# A nanobody against a nucleotidyltransferase domain

Let's begin with a glutamate. It sits in a helix near the target's N terminus, where the starting nanobody reaches it with all three CDR loops. The target is a polymerase beta nucleotidyltransferase domain-containing protein from Thermodesulforhabdus norvegica.

Here is the target: MDKERGLQAAIDILKERGAKRIVLFGSTAKGTHGRHSDIDLACEGIPPAQFFKVLGELLFTTGESIDLVDMREVKGTLRRRIEREGVLLYETK

And here is the starting nanobody: QVQLVESGGGLVQPGRSLRLSCAASGYTLSDYIVAWYRQAPGKQRELVASILIDGETNYADSVKGRFTISRDNGKNTVYLQMNSLKPEDTAVYYCNVILEDYWGQGTQVTVSS

Modelled complex:
């Protein structure tokens, strides 16, 4: 699966699993990726108990290298970078 | 080489509308997540709107209800319809394919009485 279709599939899964907001960040958001580059996603709304199961589903379904962070756990410089530079991919009404 | 070309900017009075276009060669835009950004003088580039491969759209809070992103697959073009323009919308507007870094010259939008 190419990265664009993999990213779309990841968005669809996160929405199904209760994500209320999904943001792309990191080097992939800036177009500086190689074949081993991660897709870096930040999300809100996934119950903490479900987090690793959801990440496993993303990795298995898409075949892409995905890092998923929970915005409730992100602090400091990384949080400010995501808020400033991240690309909003989904937000509930 | 793939090129993204923005057009449709101009000088308009507050309350008026403009439609920006993002045309591509070498890509089929319906296969990509496409976004519009803007950058005002002295400010950081900010996301304005995005359209996903499935056609779902997202907007910055500052433009919700006034701007609409859309895609015409027959023309391989993504649009930004900007209604009820305000002076604070003045910026250079850019389109980009999210996972690849393609930045054009942008198109200037100036909202001034």

Numbering runs sequentially along each chain, without antibody conventions. Every structure and outcome here is computed, and none is confirmed by experiment.

Our glutamate is the target's Glu4, in a helical stretch that includes Leu7, Gln8, Ile11, Asp12 and Lys15. The site also takes in a target strand from Val87 to Glu91, which meets the binder's CDR2 and framework. Each design is made from the baseline, meaning the best design so far, and compared with it.

## CDR1 and CDR2 against helix and strand

We start with Y32W, E56L and Y59D. Computationally, this binder compares very unfavorably with the baseline. In the baseline, the binder's Tyr32 rests against the target's Glu4, Glu56 forms a salt bridge with the target's Lys15, and Tyr59 grazes the target's Leu88. Leucine cannot keep that salt bridge, but the variant has no reliable pose, and we cannot single out an edit.

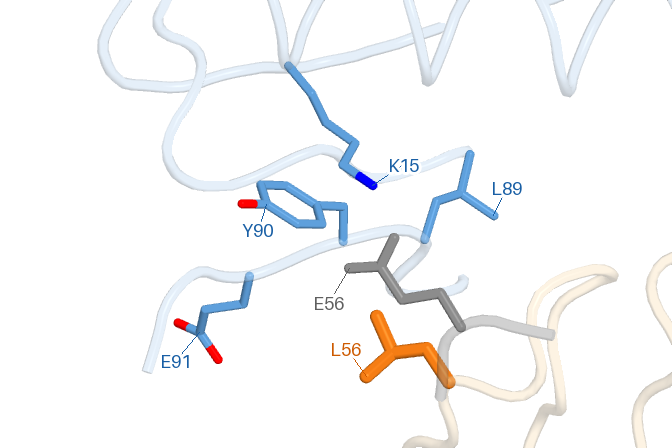
E56L beside the target's Lys15 and Tyr90; in close-ups the old side chain is gray, the new one orange and the target's residues blue. Only one of the repeated predictions is pictured each time, with dashes for its possible hydrogen bonds; the text follows the consensus of the predictions, so the two can differ.

Next come D31N and I53V, and their predicted effect on binding is strongly negative. The binder's Asp31 pairs with the target's Arg5, while Ile53 lies against the target's Glu4 and Gln8, with a backbone hydrogen bond to the latter. The edits remove a charge and trim a hydrophobic side chain. Either might matter, and the model offers no trustworthy placement.

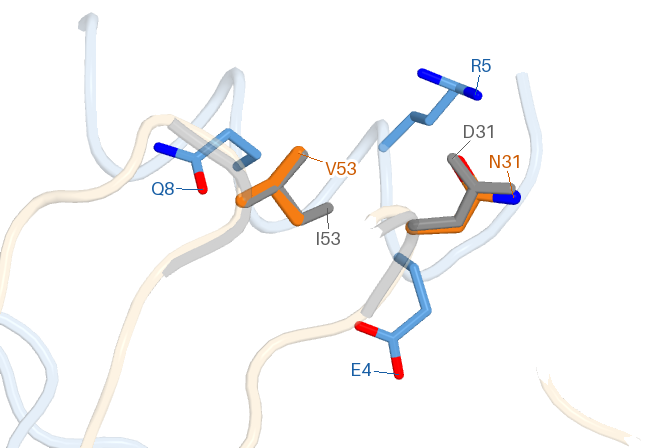
I53V and D31N, laid onto the earlier design's pose, with the target's Glu4, Arg5 and Gln8.

## CDR3 and its neighbors around Glu4

With L99R alone, the binder appears in the model to bind far less tightly. Its Leu99 nestles among the target's Lys3, Glu4, Leu7 and Thr28, and its backbone hydrogen-bonds to Glu4 and His33. With arginine, the pose becomes uncertain. I infer that this spot suits a leucine-shaped hydrophobic group, despite the acid nearby.

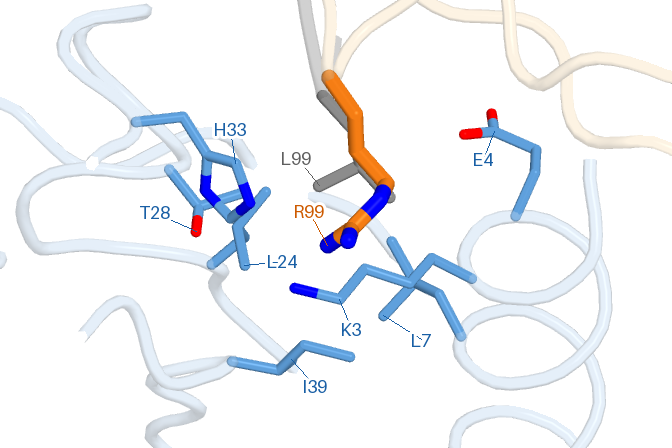
L99R among the target's Lys3, Glu4, Leu7 and Thr28.

Now take N58M, L99K and D101Y. Computed scoring places them far below the baseline, without a dependable pose. The binder's Asn58 hydrogen-bonds to the backbone of the target's Leu89, and Asp101 touches the target's Gly31. A positive charge again replaces Leu99, which could be enough, though the other edits may contribute.

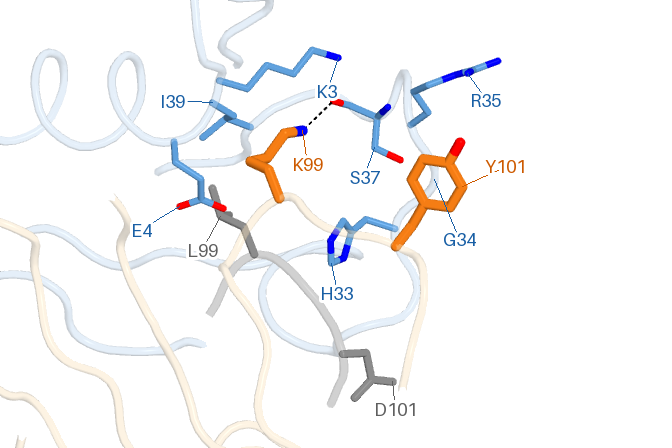
L99K and D101Y near the target's Lys3, Glu4, His33 and Arg35.

Per the model, binding after Y32R, D54Q and L99T moves downward. The binder's Asp54 hydrogen-bonds to the target's Gln8 but sits near Asp12, another acid. Glutamine removes that charge, yet no convincing complex emerges. Threonine is smaller and more polar than Leu99, so any relief may be outweighed there, or by arginine replacing Tyr32 against the target's Glu4.

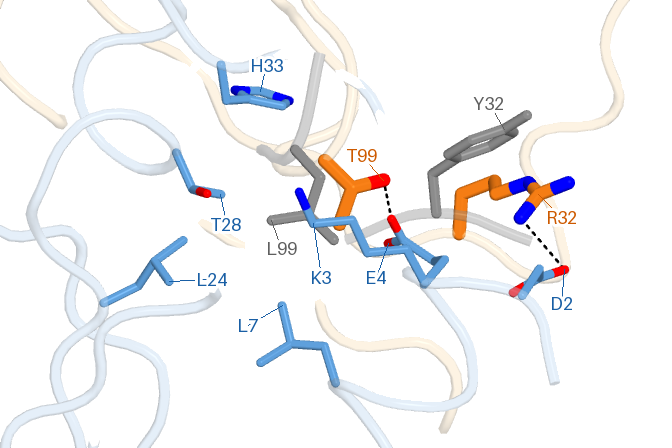
L99T and Y32R with the target's Lys3, Glu4 and Leu7.

The binder bearing D31K, I33M and I53Q is predicted to underperform the baseline. Lysine puts a positive charge where Asp31 pairs with the target's Arg5. Methionine replaces Ile33 against the target's Leu7, and glutamine makes position 53 polar beside the target's Glu4 and Gln8. With the pose unresolved, these remain possible causes only.

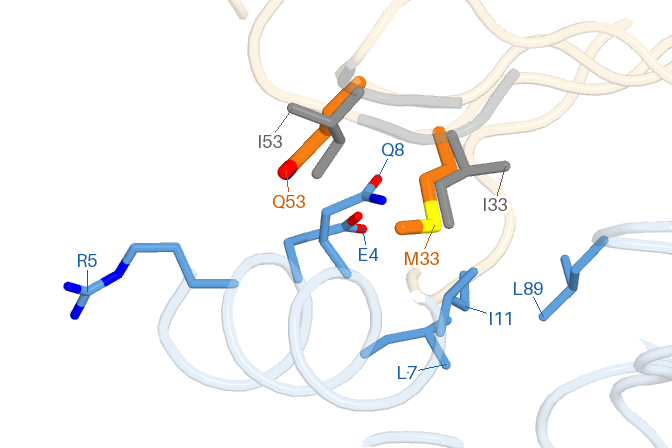
I33M and I53Q beside the target's Glu4, Leu7 and Gln8.

Computationally, the binder carrying D101N binds comparably to the baseline. Where aspartate simply touches the target's Gly31, asparagine adds hydrogen bonds to the backbone of Gly31 and His33 and contact with Thr32. Its amide can donate hydrogen bonds, as a carboxylate cannot, but the extra contacts bring no evident gain. We keep Asp101.

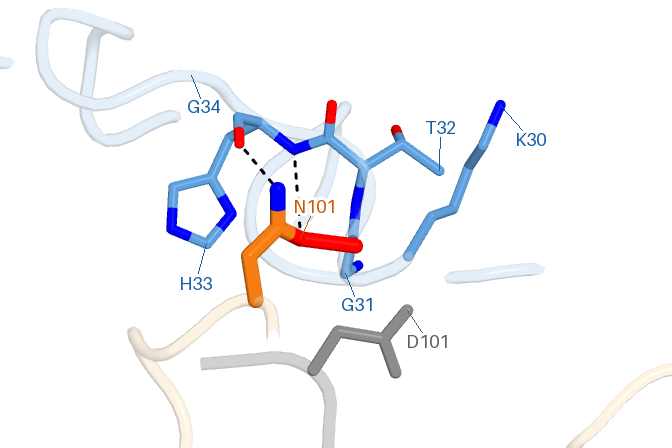
D101N beside the target's Gly31, Thr32 and His33.

The predicted effect of Y32F, E56D and L99V is strongly negative, and the model cannot settle on a pose. Each edit looks mild: a hydroxyl lost near the target's Glu4, a shorter acid facing its Lys15, a shorter hydrophobe beside its Leu7. Still, every design replacing Leu99 has lost ground, suggesting that shape matters there as well as hydrophobicity.

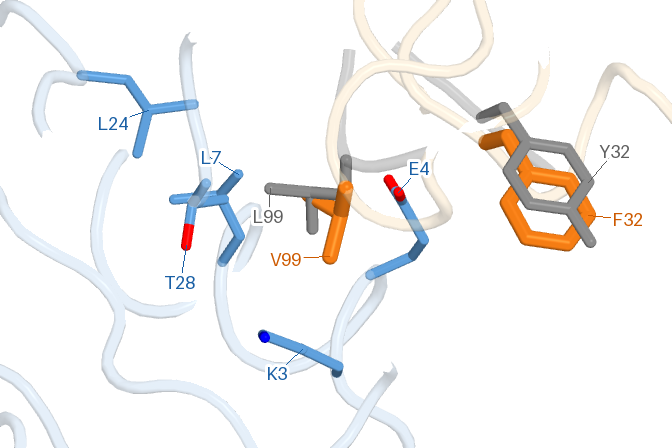
L99V and Y32F with the target's Glu4, Leu7 and Thr28.

## From Gln8 across to the strand

With Y32K and D54S, the binder appears in the model to bind more tightly. Lys32 keeps contact with the target's Glu4 and brings a complementary charge. Ser54 holds the target's Gln8 through a backbone hydrogen bond and removes the acid near Asp12. Both plausibly help, even though the binder's Asp31 and Glu100 now approach the target's acidic Asp2 and Glu4, respectively. This is our new baseline.

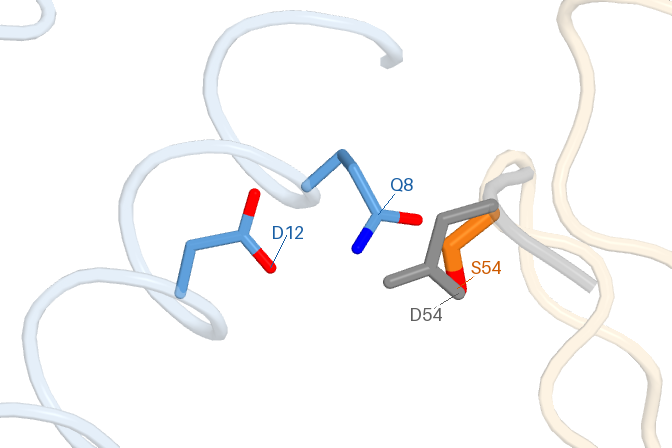
D54S with the target's Gln8 and Asp12.

Scoring of N58D places its predicted binding far below the baseline, with no credible pose. The binder's Asn58 lies against the target's Leu88 and Leu89 and hydrogen-bonds to the Leu89 backbone. Aspartate is nearly the same size, so I suspect its charge, which would sit against leucines and backbone carbonyls, on the strand bearing Glu91.

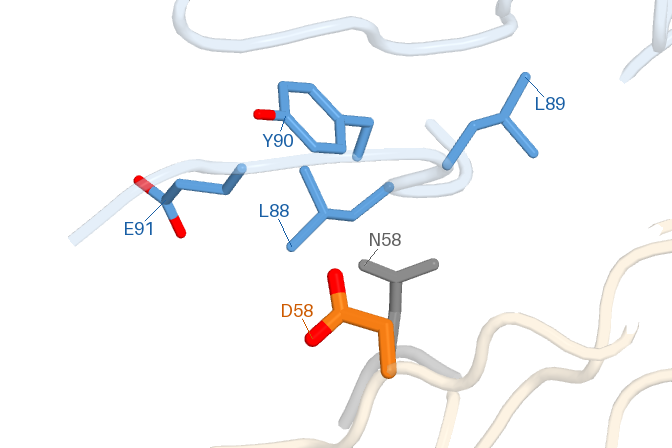
N58D beside the target's strand from Leu88 to Glu91.

Per the model, binding after N58W moves downward. Tryptophan still touches the target's Leu88, but asparagine's contact and hydrogen bond with Leu89 are gone. The large ring gains no new partner, so it may simply fit poorly here.

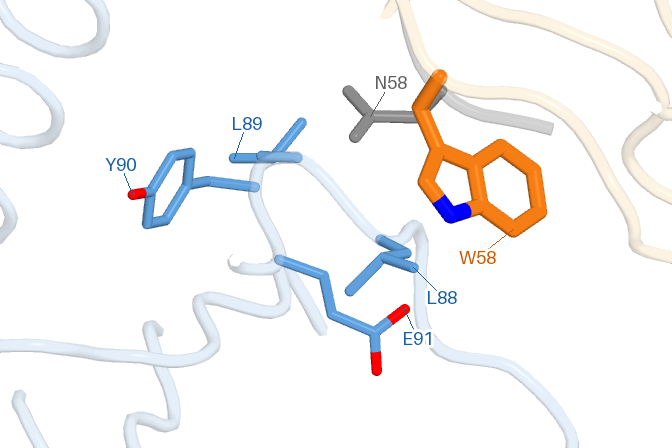
N58W with the target's Leu88, Leu89 and Tyr90.

## The helix face at Leu7 and Ile11

The binder bearing I33G, S54T and E100D is predicted to perform like the baseline. Gly33 keeps the backbone hydrogen bond to the target's Glu4 but loses Leu7. Thr54 trades the hydrogen bond to Gln8 for simple contact, and Asp100, unlike the glutamate, stays clear of Glu4.

The pose also shifts. The binder's Tyr37 and Gln44 gain contacts with the target's Glu85 and Arg84, while Leu52 leaves Ile11 and Ile53 loses its hydrogen bond to Gln8. Gains and losses may cancel, and the baseline stands.

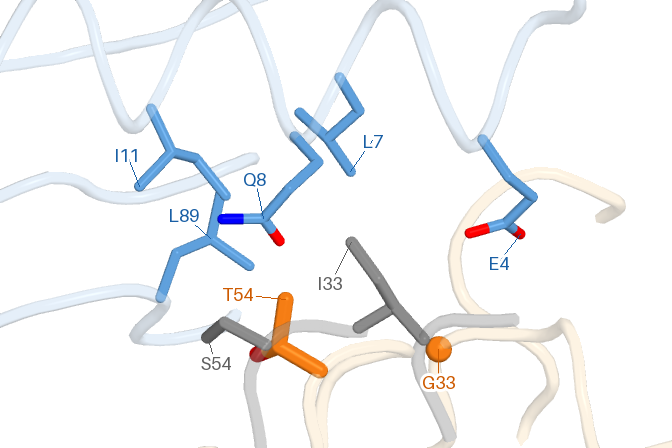
I33G and S54T along the target's Glu4, Leu7, Gln8 and Ile11.

Computationally, the binder carrying D31N, I33F and E100D compares favorably with the baseline. Phe33 gives up isoleucine's backbone hydrogen bond but spreads across the target's Glu4, Leu7, Gln8 and Ile11, a good use of a flat hydrophobic ring. Asn31 removes the charge near the target's Asp2 and just brushes Glu4. Asp100 remains near Glu4 but pairs with the target's Arg35, and the binder's Lys32 now forms a salt bridge with Glu4.

The ring is an appealing explanation, but the credit is shared, and all three edits carry forward. Notice that D31N also appeared in a much weaker design, so its company may matter.

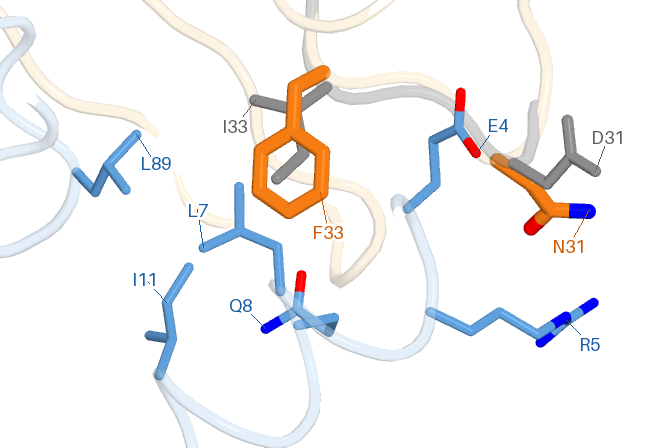
I33F and D31N with the target's Glu4, Leu7, Gln8 and Ile11.

For F33A, E56M and I98W, the predicted effect is strongly negative, and the binder's placement is in doubt. Alanine removes the ring from the target's helix, methionine cannot pair with its Lys15, and tryptophan adds bulk where Ile98 skims its Leu24, Thr28 and Val87. Glycine at 33 was tolerated in another combination, so I would not blame alanine alone.

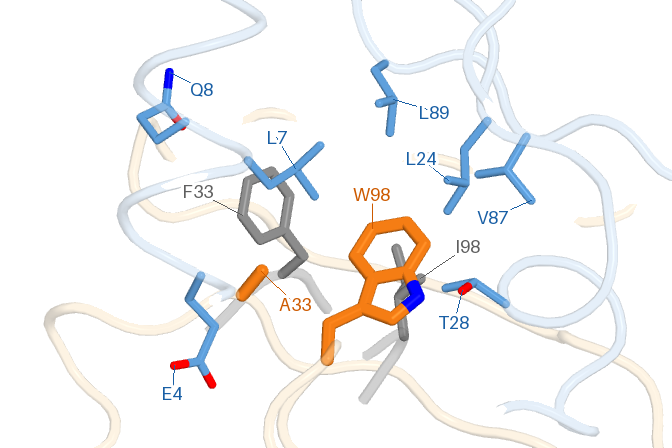
I98W and F33A with the target's Leu7, Leu24, Thr28 and Val87.

## The strand from Val87 to Tyr90

With N58A, the binder appears in the model to bind more tightly. In the baseline, Asn58 hydrogen-bonds to the backbone of the target's Leu89 and Tyr90. Alanine keeps only the contact with Leu88, and the binder's Glu56 ends up near the target's Asp12. These contacts do not explain the gain. Given aspartate and tryptophan, my inference is that small and uncharged suits this position. Ala58 joins the baseline.

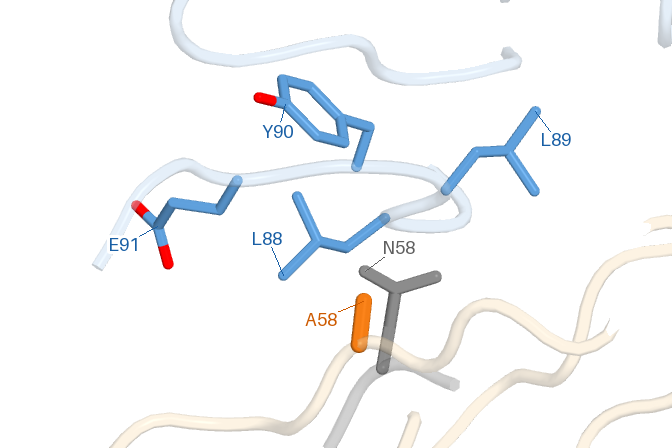
N58A against the target's Leu88, Leu89 and Tyr90.

Scoring puts the predicted binding of L52Y far below the baseline. The binder's Leu52 touches both Ile11 on the target's helix and Leu89 on its strand. Tyrosine yields no reliable pose, perhaps because a longer, rigid side chain with a polar tip cannot fit that hydrophobic spot.

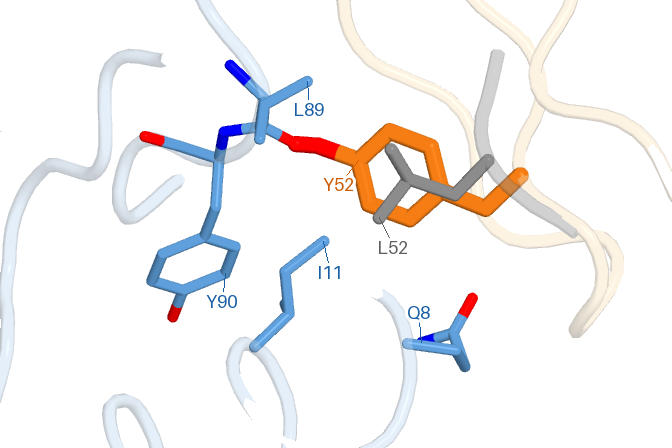
L52Y with the target's Ile11 and Leu89.

Per the model, binding after E56D and I98V moves neither up nor down. Asp56 keeps the salt bridge to the target's Lys15 and no longer sits close to Asp12, while Val98 retains isoleucine's contact with the target's Val87. Preserving both interactions probably explains the tie, and neither edit is kept.

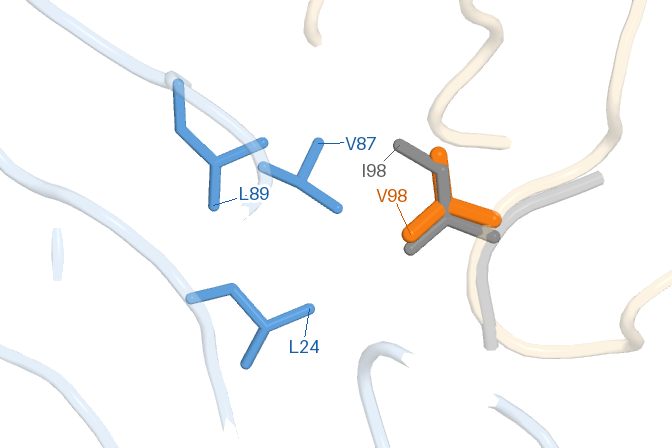
I98V beside the target's Leu24, Val87 and Leu89.

## What the target wants

The best design carries D31N, Y32K, I33F, D54S, N58A and E100D. It is predicted to bind far better than the starting nanobody, with a confidently modelled interface.

Its sequence is: QVQLVESGGGLVQPGRSLRLSCAASGYTLSNKFVAWYRQAPGKQRELVASILISGETAYADSVKGRFTISRDNGKNTVYLQMNSLKPEDTAVYYCNVILDDYWGQGTQVTVSS

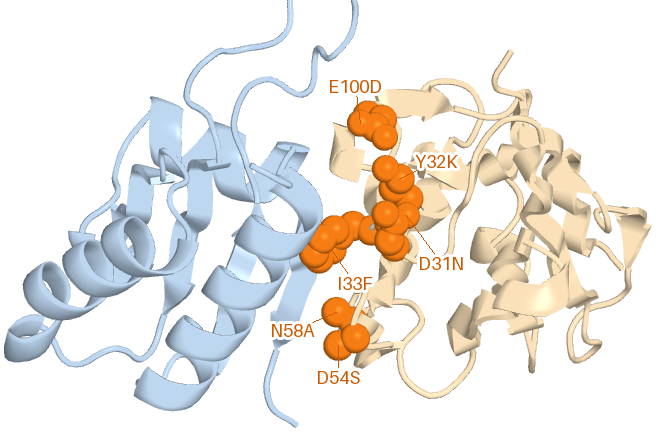
The final complex, with the target pale blue, the binder pale orange and side chains that differ from the start as orange spheres.

The predictions favor hydrophobic side chains fitted to the target's helix and strand. Keep the binder's Leu99 against Lys3, Glu4 and Leu7, and its Leu52 between Ile11 and Leu89. Phe33 covers the helix face, with Ile53 alongside, although neither is tested alone. On the strand, the binder's Leu47 and Ile98 meet Val87, its Ser50 hydrogen-bonds to the Leu88 backbone, and position 58 does best with alanine.

Around these, the predictions favor complementary charges: Lys32 for the target's Glu4, an acid at 56 for its Lys15, and the unedited Lys64 for its Glu91. Neutral residues at 31 and 54 appear to suit the acidic surroundings, though that evidence comes from combined edits.

What the predictions discourage is replacing Leu99, putting tyrosine at 52, or bringing an acid or a bulky ring to 58. And extra hydrogen bonds are no guarantee: adding them at 101 leaves predicted binding level, while the edit that removes them at 58 improves it.